A minibinder for a Vibrio acyl-homoserine-lactone synthase

The target was an acyl-homoserine-lactone synthase from Vibrio, an enzyme that makes quorum-sensing signals. Its site combined a hydrophobic surface, assembled from helices, strands and loops, with basic side chains and accessible backbone groups.

Target sequence: MINIECKCKTELSNQEYDELLTLRYRVFKQRLNWDVDAEDQHESDNYDHLNPTYLLARNEQQMIGCWRILPTRGNYMLKDTFPQCLGGEKAPESESIYELSRFAVERNQSSGAHYTPGTVTMEMFKAIYLYGVQHSISHYVTVTSTGVEKLLKRIGLPHQRFGSSEVHTLGDTKSVGLLIPVDQAFRQSVGLA

Starting binder, 63 residues: MIKDEILRAFGVDPDNLTQESLDRFMDSLDSPEFDAELARMSGGDTEREKEALYDFFAVFPFR

Computed backbone of the complex, before any changes:
């Protein structure tokens, strides 16, 4: 059974925060070898110091998925690290627009596990939609790979590129900036009635 | 897993997912060849297809 919670950083215990950074290390540094800051088997960046909200997925006690939520009324990755992905468009700065970053799901299952990465991902996408409705979020923004964009299109999750719509190589990953409306199409794409 | 069989069909080792192999695979995600493999592996079952697509998000985390 998958339990999903949204907590701001100050609500996390030291153990929970350690689990989060360790999961991010396994996914972004160990598996994908992204150019990220990793120390002592933890991955974190400067945006983790802005008291973000984290969406956390657990199978029982084990953290197996995470997502970071930042307001656009401050520093966030699309605006402050990857502004080229805005394609010349002005960065959103609104109480109703939030950034998603650092989405990760554990791919390797323990023997006898009762979940698949797909079911965890679907539950996280449902939860991020519901979080948006609950907090009067009109749109999410994100910087992601062209692969993720193609997957979003296939599941019918609404999205559009910023400005010139150019693809940018960030590190060695073809990437785009996306604006994602929290609307009925989003709700339907994640299997909510 | 359907995801793993599709990755193998496109020459990607699901047990050794590197950014390099994923970059080569990403171009196929909107191809007719990917459509054919997804349908074949799911037996045309829409729910199985959707679950497989969600499995792929774990392969491509958000930056």
């Amino acid at each position: 059974m998958i339990n999903i919670e949204c907590k701001c950083k100050t609500e996390l215990s030291n153990q929970e925060y350690d689990e989060l950074l360790t999961l991010r290390y396994r996914v972004f540094k160990q598996r994908l070898n992204w150019d990220v800051d990793a120390e002592d088997q933890h991955e974190s960046d400067n945006y983790d110091h802005l008291n973000p909200t984290y969406l956390l997925a657990r199978n029982e006690q084990q953290m197996i998925g995470c997502w970071r939520i930042l307001p656009t009324r401050g520093n966030y990755m699309l605006k402050d690290t990857f502004p080229q992905c805005l394609g010349g468009e002005k960065a959103p700065e609104s109480e109703s627009i939030y950034e998603l970053s650092r989405f990760a799901v554990e791919r390797n299952q323990s023997s006898g596990a009762h979940y698949t990465p797909g079911t965890v991902t679907m539950e996280m996408f449902k939860a991020i939609y519901l979080y948006g409705v609950q907090h009067s979020i009109s749109h999410y923004v994100t910087v992601t790979s062209t692969g993720v964009e193609k997957l979003l299109k296939r599941i019918g999750l609404p999205h559009q590129r910023f400005g010139s719509s150019e693809v940018h190589t960030l590190g060695d990953t073809k990437s785009v900036g996306l604006l994602i409306p929290v609307d009925q199409a989003f709700r339907q794409s994640v299997g909510l009635a | 897993m359907i995801k793993d069989e599709i990755l193998r069909a496109f020459g990607v080792d699901p047990d050794n997912l590197t950014q390099e192999s994923l970059d080569r695979f990403m171009d196929s995600l909107d191809s007719p060849e990917f459509d054919a493999e997804l349908a074949r592996m799911s037996g045309g079952d829409t729910e199985r297809e959707k679950e497989a697509l969600y499995d792929f998000f774990a392969v491509f985390p958000f930056r």

All structures and outcomes described here were computed predictions about the interface, and none was measured. Each candidate was made from the current lead, meaning the best design so far.

The first candidate combined M to L at position 1, L to N at 29, Y to Q at 54 and F to W at 57. It was predicted to bind far more weakly than the starting design. M1 had only grazed the target, but L29 had rested on target G147, K150 and L151, while Y54 and F57, in the binder's fourth helix, shared target T121, F125 and I155. The variant could not be placed reliably, so disruption of this packing was only a plausible explanation.

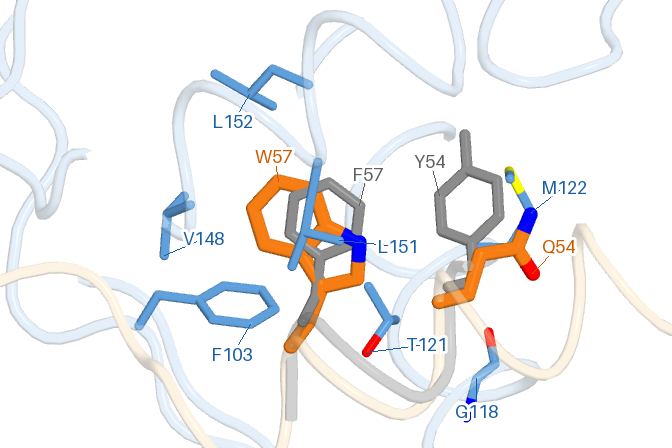
F to W at 57 and Y to Q at 54 near target F103, M122 and L151, with old side chains gray, new ones orange and target residues blue. Here and below, any dashes link polar atoms that lie close in one sampled model; the text counts only contacts that most of the models share.

Introducing F to D at position 34, K to Q at 50 and F to L at 62 greatly loosened the modelled grip. K50 had made little contact, whereas F34 had lain against target R154, and F62, in the binder's tail, against target W67, F103 and V148. Losing both aromatic rings may have been costly, but no dependable structure emerged to show how.

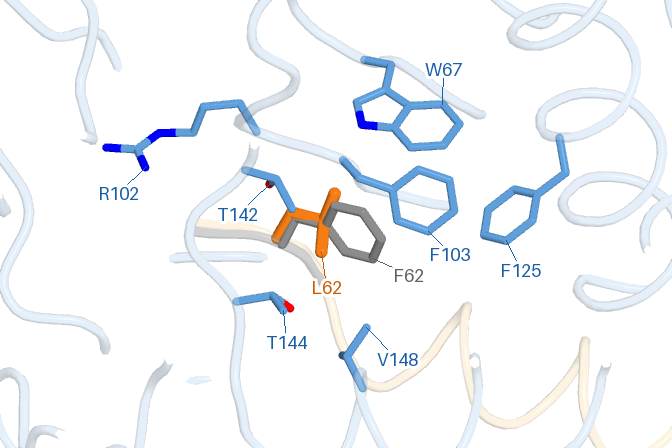
F to L at 62, beside target W67, F103 and V148.

Predicted binding after D to E at position 4, L to F at 17, F to N at 57 and R to V at 63 was far worse than that of the current lead. E4 preserved a salt bridge to target R107, F17 lost the packing against it, and V63 made backbone hydrogen bonds with target R102 and V143. Of the broad hydrophobic patch that F57 had covered, N57 retained only target L151, suggesting that a small polar amide filled this space poorly.

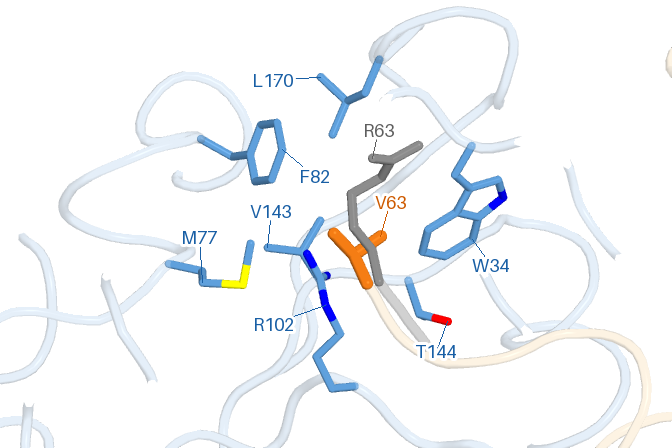
R to V at 63, among target F82, R102 and V143.

The candidate with D to S at position 23, F to H at 34 and F to Y at 57 was expected to bind much more weakly than the current lead. Tyrosine would bring a hydroxyl into the largely nonpolar surroundings of F57, and histidine would offer target R154 a smaller ring. Either might have mattered, but the binding geometry was too uncertain to tell.

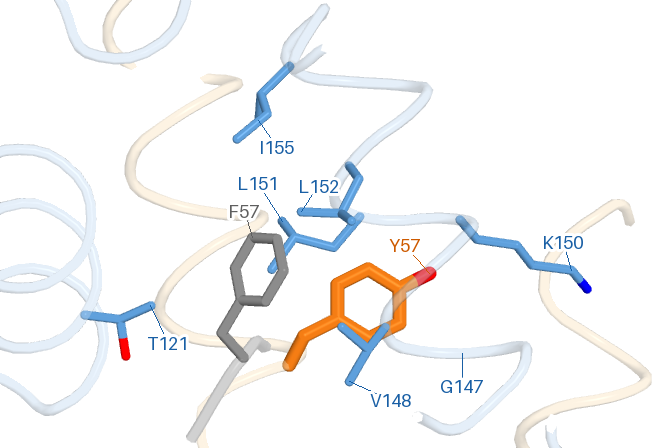
F to Y at 57, near target T121, L151 and I155.

Grafting D to S at position 30 and Y to G at 54 onto the current lead loosened its predicted grip. S30 gave up a salt bridge to target K150. G54 made a backbone hydrogen bond to target T121, but lost the tyrosine's extensive packing and its bond to the backbone of target S189. Glycine also tends to destabilize helices, which may have added to the cost.

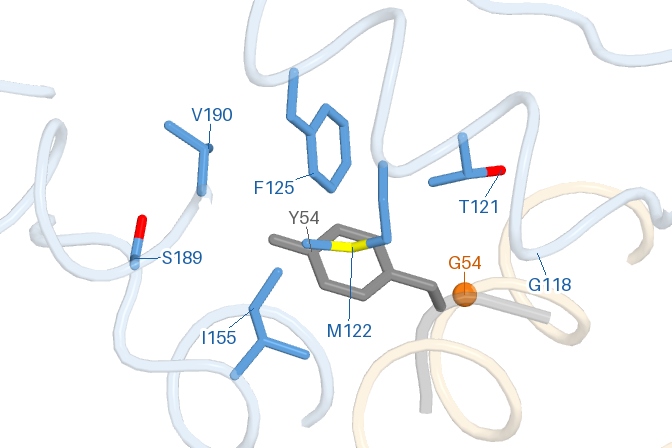
Y to G at 54, with target T121, M122, F125 and S189.

With P to A at position 14 and L to V at 17, computed binding was worse than that of the current lead. A14 gained a backbone hydrogen bond to target R107, but the shorter V17 only brushed that arginine, where leucine had packed. Binder Q19 also lost hydrogen bonds to target W34 and T173, so the loop mutations may have shifted the adjoining helix.

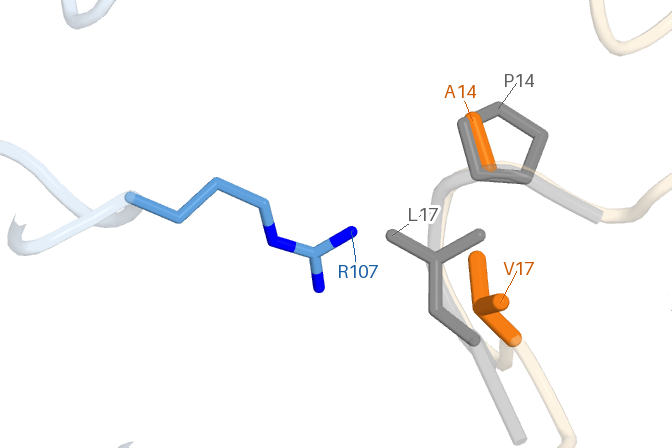
L to V at 17 and P to A at 14, beside target R107.

The next candidate carried D to N at position 23 and F to M at 62, and was predicted to bind more tightly. D23 had hardly engaged the target, whereas N23 hydrogen-bonded to the backbone of target D172 and removed a negative charge from its vicinity. M62 kept the phenylalanine's packing partners and backbone bonds while also reaching target F125, perhaps through its flexibility. Either mutation could have been responsible, and both passed into the new lead.

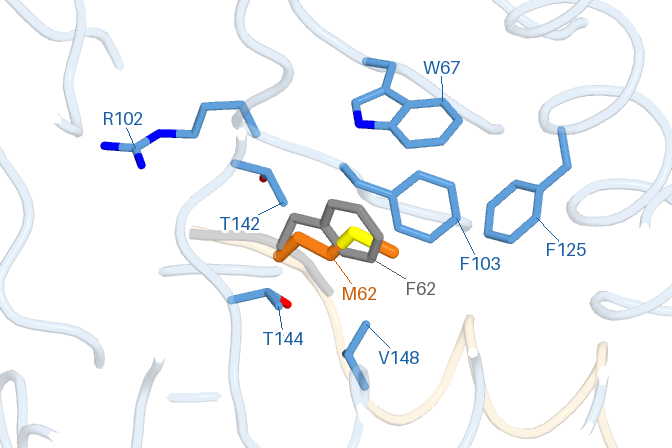
F to M at 62, among target W67, F103, F125 and V148.

Adding F to I at position 34, E to W at 51 and F to M at 60 sharply weakened the modelled hold on the target. The mutations removed rings that had lain against target R154 and L151, and put a bulky indole where E51 had skimmed target T116, G118 and T119. Without a trustworthy placement, the cause remained open.

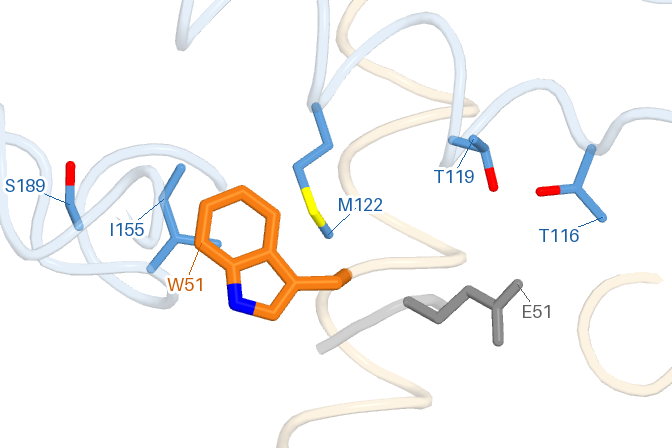
E to W at 51, laid onto the earlier design's pose near target T116, T119 and M122.

After F to L at position 34, F to I at 56 and F to E at 60, predicted binding fell far below that of the current lead. L34 and I56 still met target R154 and L151, respectively. E60 left target L151 to hydrogen-bond with S145 and lie against V148. The new bond may not have repaid the loss of aromatic surface and the cost of placing a charge beside nonpolar groups.

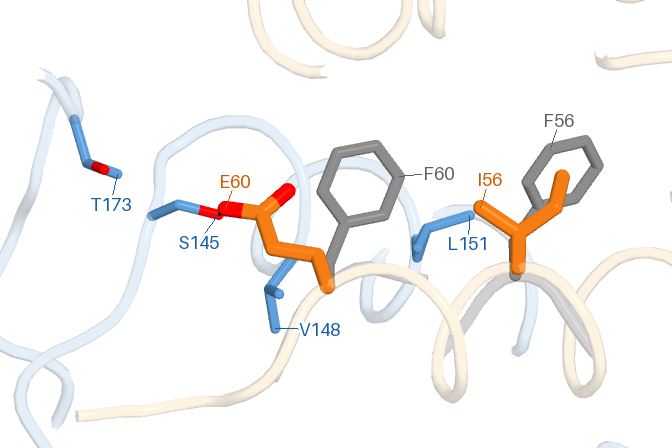
F to E at 60 and F to I at 56, near target S145, V148 and L151.

A candidate bearing D to S at position 35, A to T at 58 and R to Y at 63 was computed to bind more tightly than the current lead. S35 replaced a salt bridge to target R154 with a hydrogen bond, and T58 added contact with target P117. Y63 kept target W34 and L170 as partners, spread onto the strand residues V143 and T144, and hydrogen-bonded to S175. A ring tipped with a hydroxyl seemed suited to that mixed surface, although its contribution was not isolated. All three mutations were carried forward.

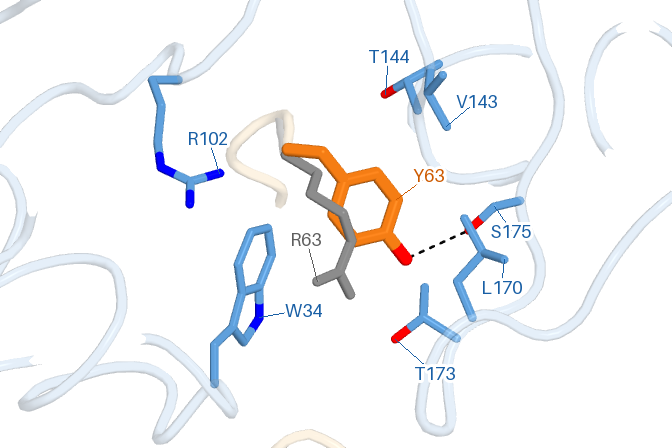
R to Y at 63, with target W34, V143, L170 and S175.

Placing F to L at position 10, S to T at 31 and F to M at 57 on this lead loosened its predicted grip. Position 10 had no consistent target contact before or after, and T31 kept the backbone bond to target R154. M57 stayed on the hydrophobic patch but no longer reached target F103 or V148. Reduced packing was one possible cause, and a change within the binder's own fold was another.

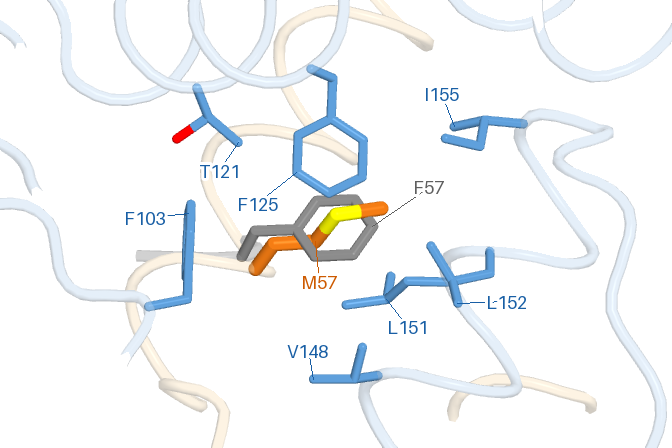
F to M at 57, with target F103, F125, V148 and I155.

Expected binding after M to D at position 26, D to E at 55, F to M at 57 and V to L at 59 was better than that of the current lead. Where M26 had rested on target S145 and G147, D26 formed a salt bridge with K150 and hydrogen bonds to T146 and the G147 backbone. The longer E55 reached target R107 for another salt bridge, and L59 packed against the same arginine. Since M57 had also appeared in the preceding candidate, it may simply have been tolerated while the other mutations supplied the gain. All four entered the current lead.

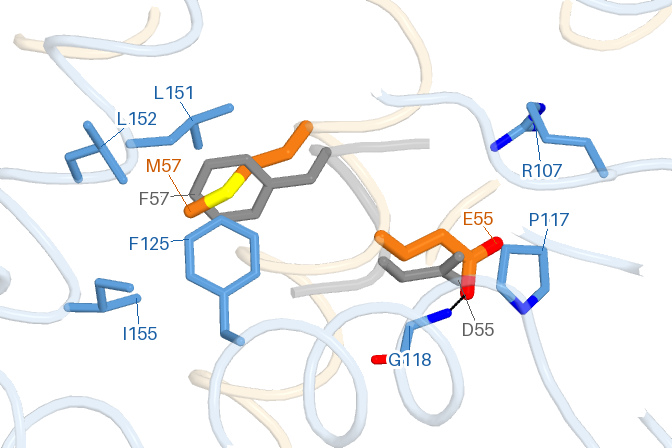
F to M at 57 and D to E at 55, near target R107, G118, F125 and L151.

The candidate with F to H at position 34, E to K at 51, E to R at 55 and F to H at 60 was predicted to bind far more weakly. K51 lost a hydrogen bond to target T116, and R55 set a positive charge beside target R107 in place of the salt bridge. H34 traded packing on target R154 for a hydrogen bond, while H60 moved from target G147 and L151 to V148. Charge repulsion probably contributed.

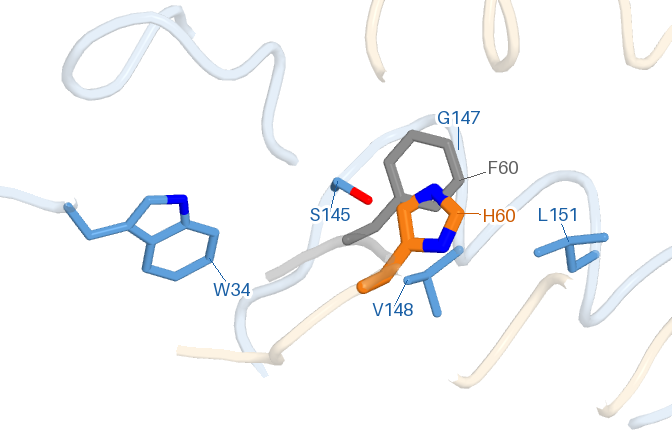
F to H at 60, beside target G147, V148 and L151.

Grafting L to Q at position 17 and K to P at 50 onto the current lead weakened its computed grip. Position 17 remained marginal to the interface, but P50 lost the lysine's hydrogen bond to the backbone of target S189. Proline may also have disturbed the binder's fourth helix.

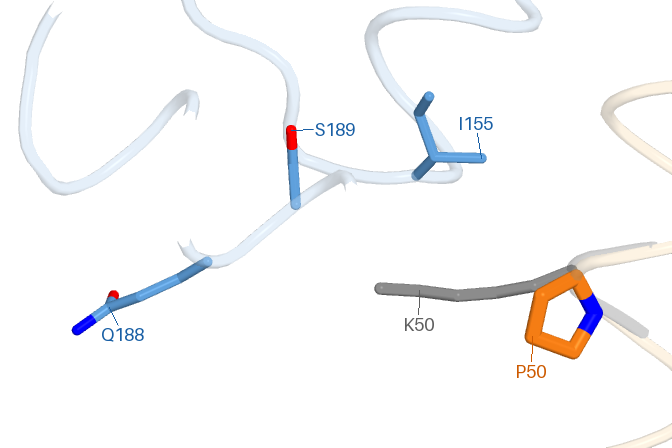
K to P at 50, near target Q188 and S189.

Modelled binding after L to N at position 53 and M to E at 57 was far worse than that of the current lead. Both positions lost contact with target I155, and E57 also lost target L152. Its carboxylate lay against target F125 and L151, where shedding water would probably be expensive.

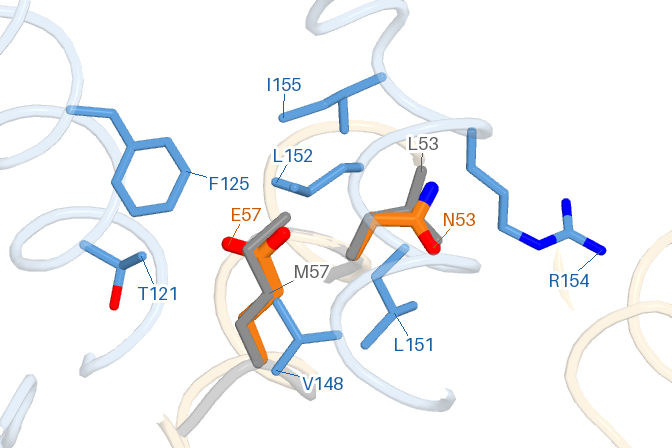
M to E at 57 and L to N at 53, with target F125, L151 and I155.

With F to Q at position 34 and M to W at 57, the binder was predicted to hold much more weakly than the current lead. Q34 hydrogen-bonded to target R154 instead of packing against it. W57 added target T121 and V148 to the methionine's partners, so lost packing at 57 did not explain the result. Crowding by the indole or removal of the ring at 34 might have been responsible.

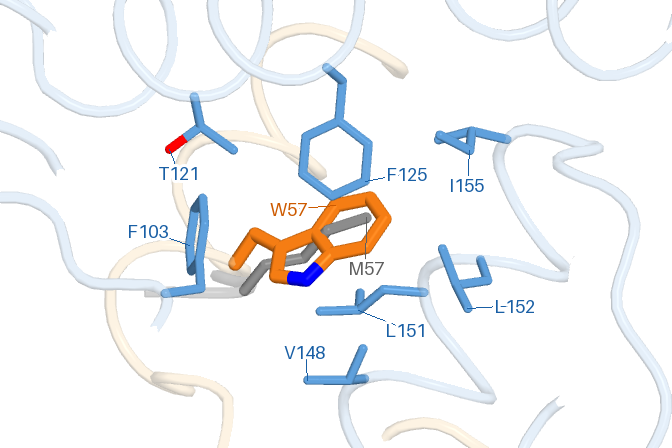
M to W at 57, among target T121, F125, V148 and L152.

The best design overall was therefore the twelfth candidate, which carried N23, D26, S35, E55, M57, T58, L59, M62 and Y63. It was predicted to bind far better than the start, with a confidently modelled interface.

Final sequence: MIKDEILRAFGVDPDNLTQESLNRFDDSLDSPEFSAELARMSGGDTEREKEALYEFMTLFPMY

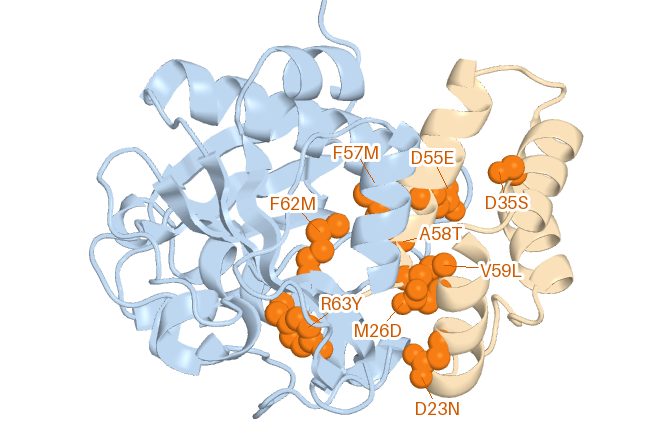
The whole final complex, with the target pale blue, the binder pale orange and side chains that differ from the start as orange spheres.

Because mutations always came in groups, preferences at single positions remained inferences. The predictions favored a hydrophobic binder face of L53, Y54, F56, F60 and methionine or phenylalanine at 57, covering the region around target F125, L151 and I155. In the tail, they favored a flexible nonpolar residue at 62 and tyrosine at 63, both anchored by backbone bonds to target R102. Around this core, they favored acidic residues at 26 and 55 facing target K150 and R107, glutamate at 51 near target T116, and a neutral amide at 23 beside target D172. Binder F34 appeared worth keeping against target R154, since every candidate that replaced it fared far worse.

The predictions disfavored candidates with polar, charged or larger aromatic residues at 57, polar replacements at 53 or 60, loss of the ring at 54, positive charges at 51 and 55, or glycine or proline in the fourth helix.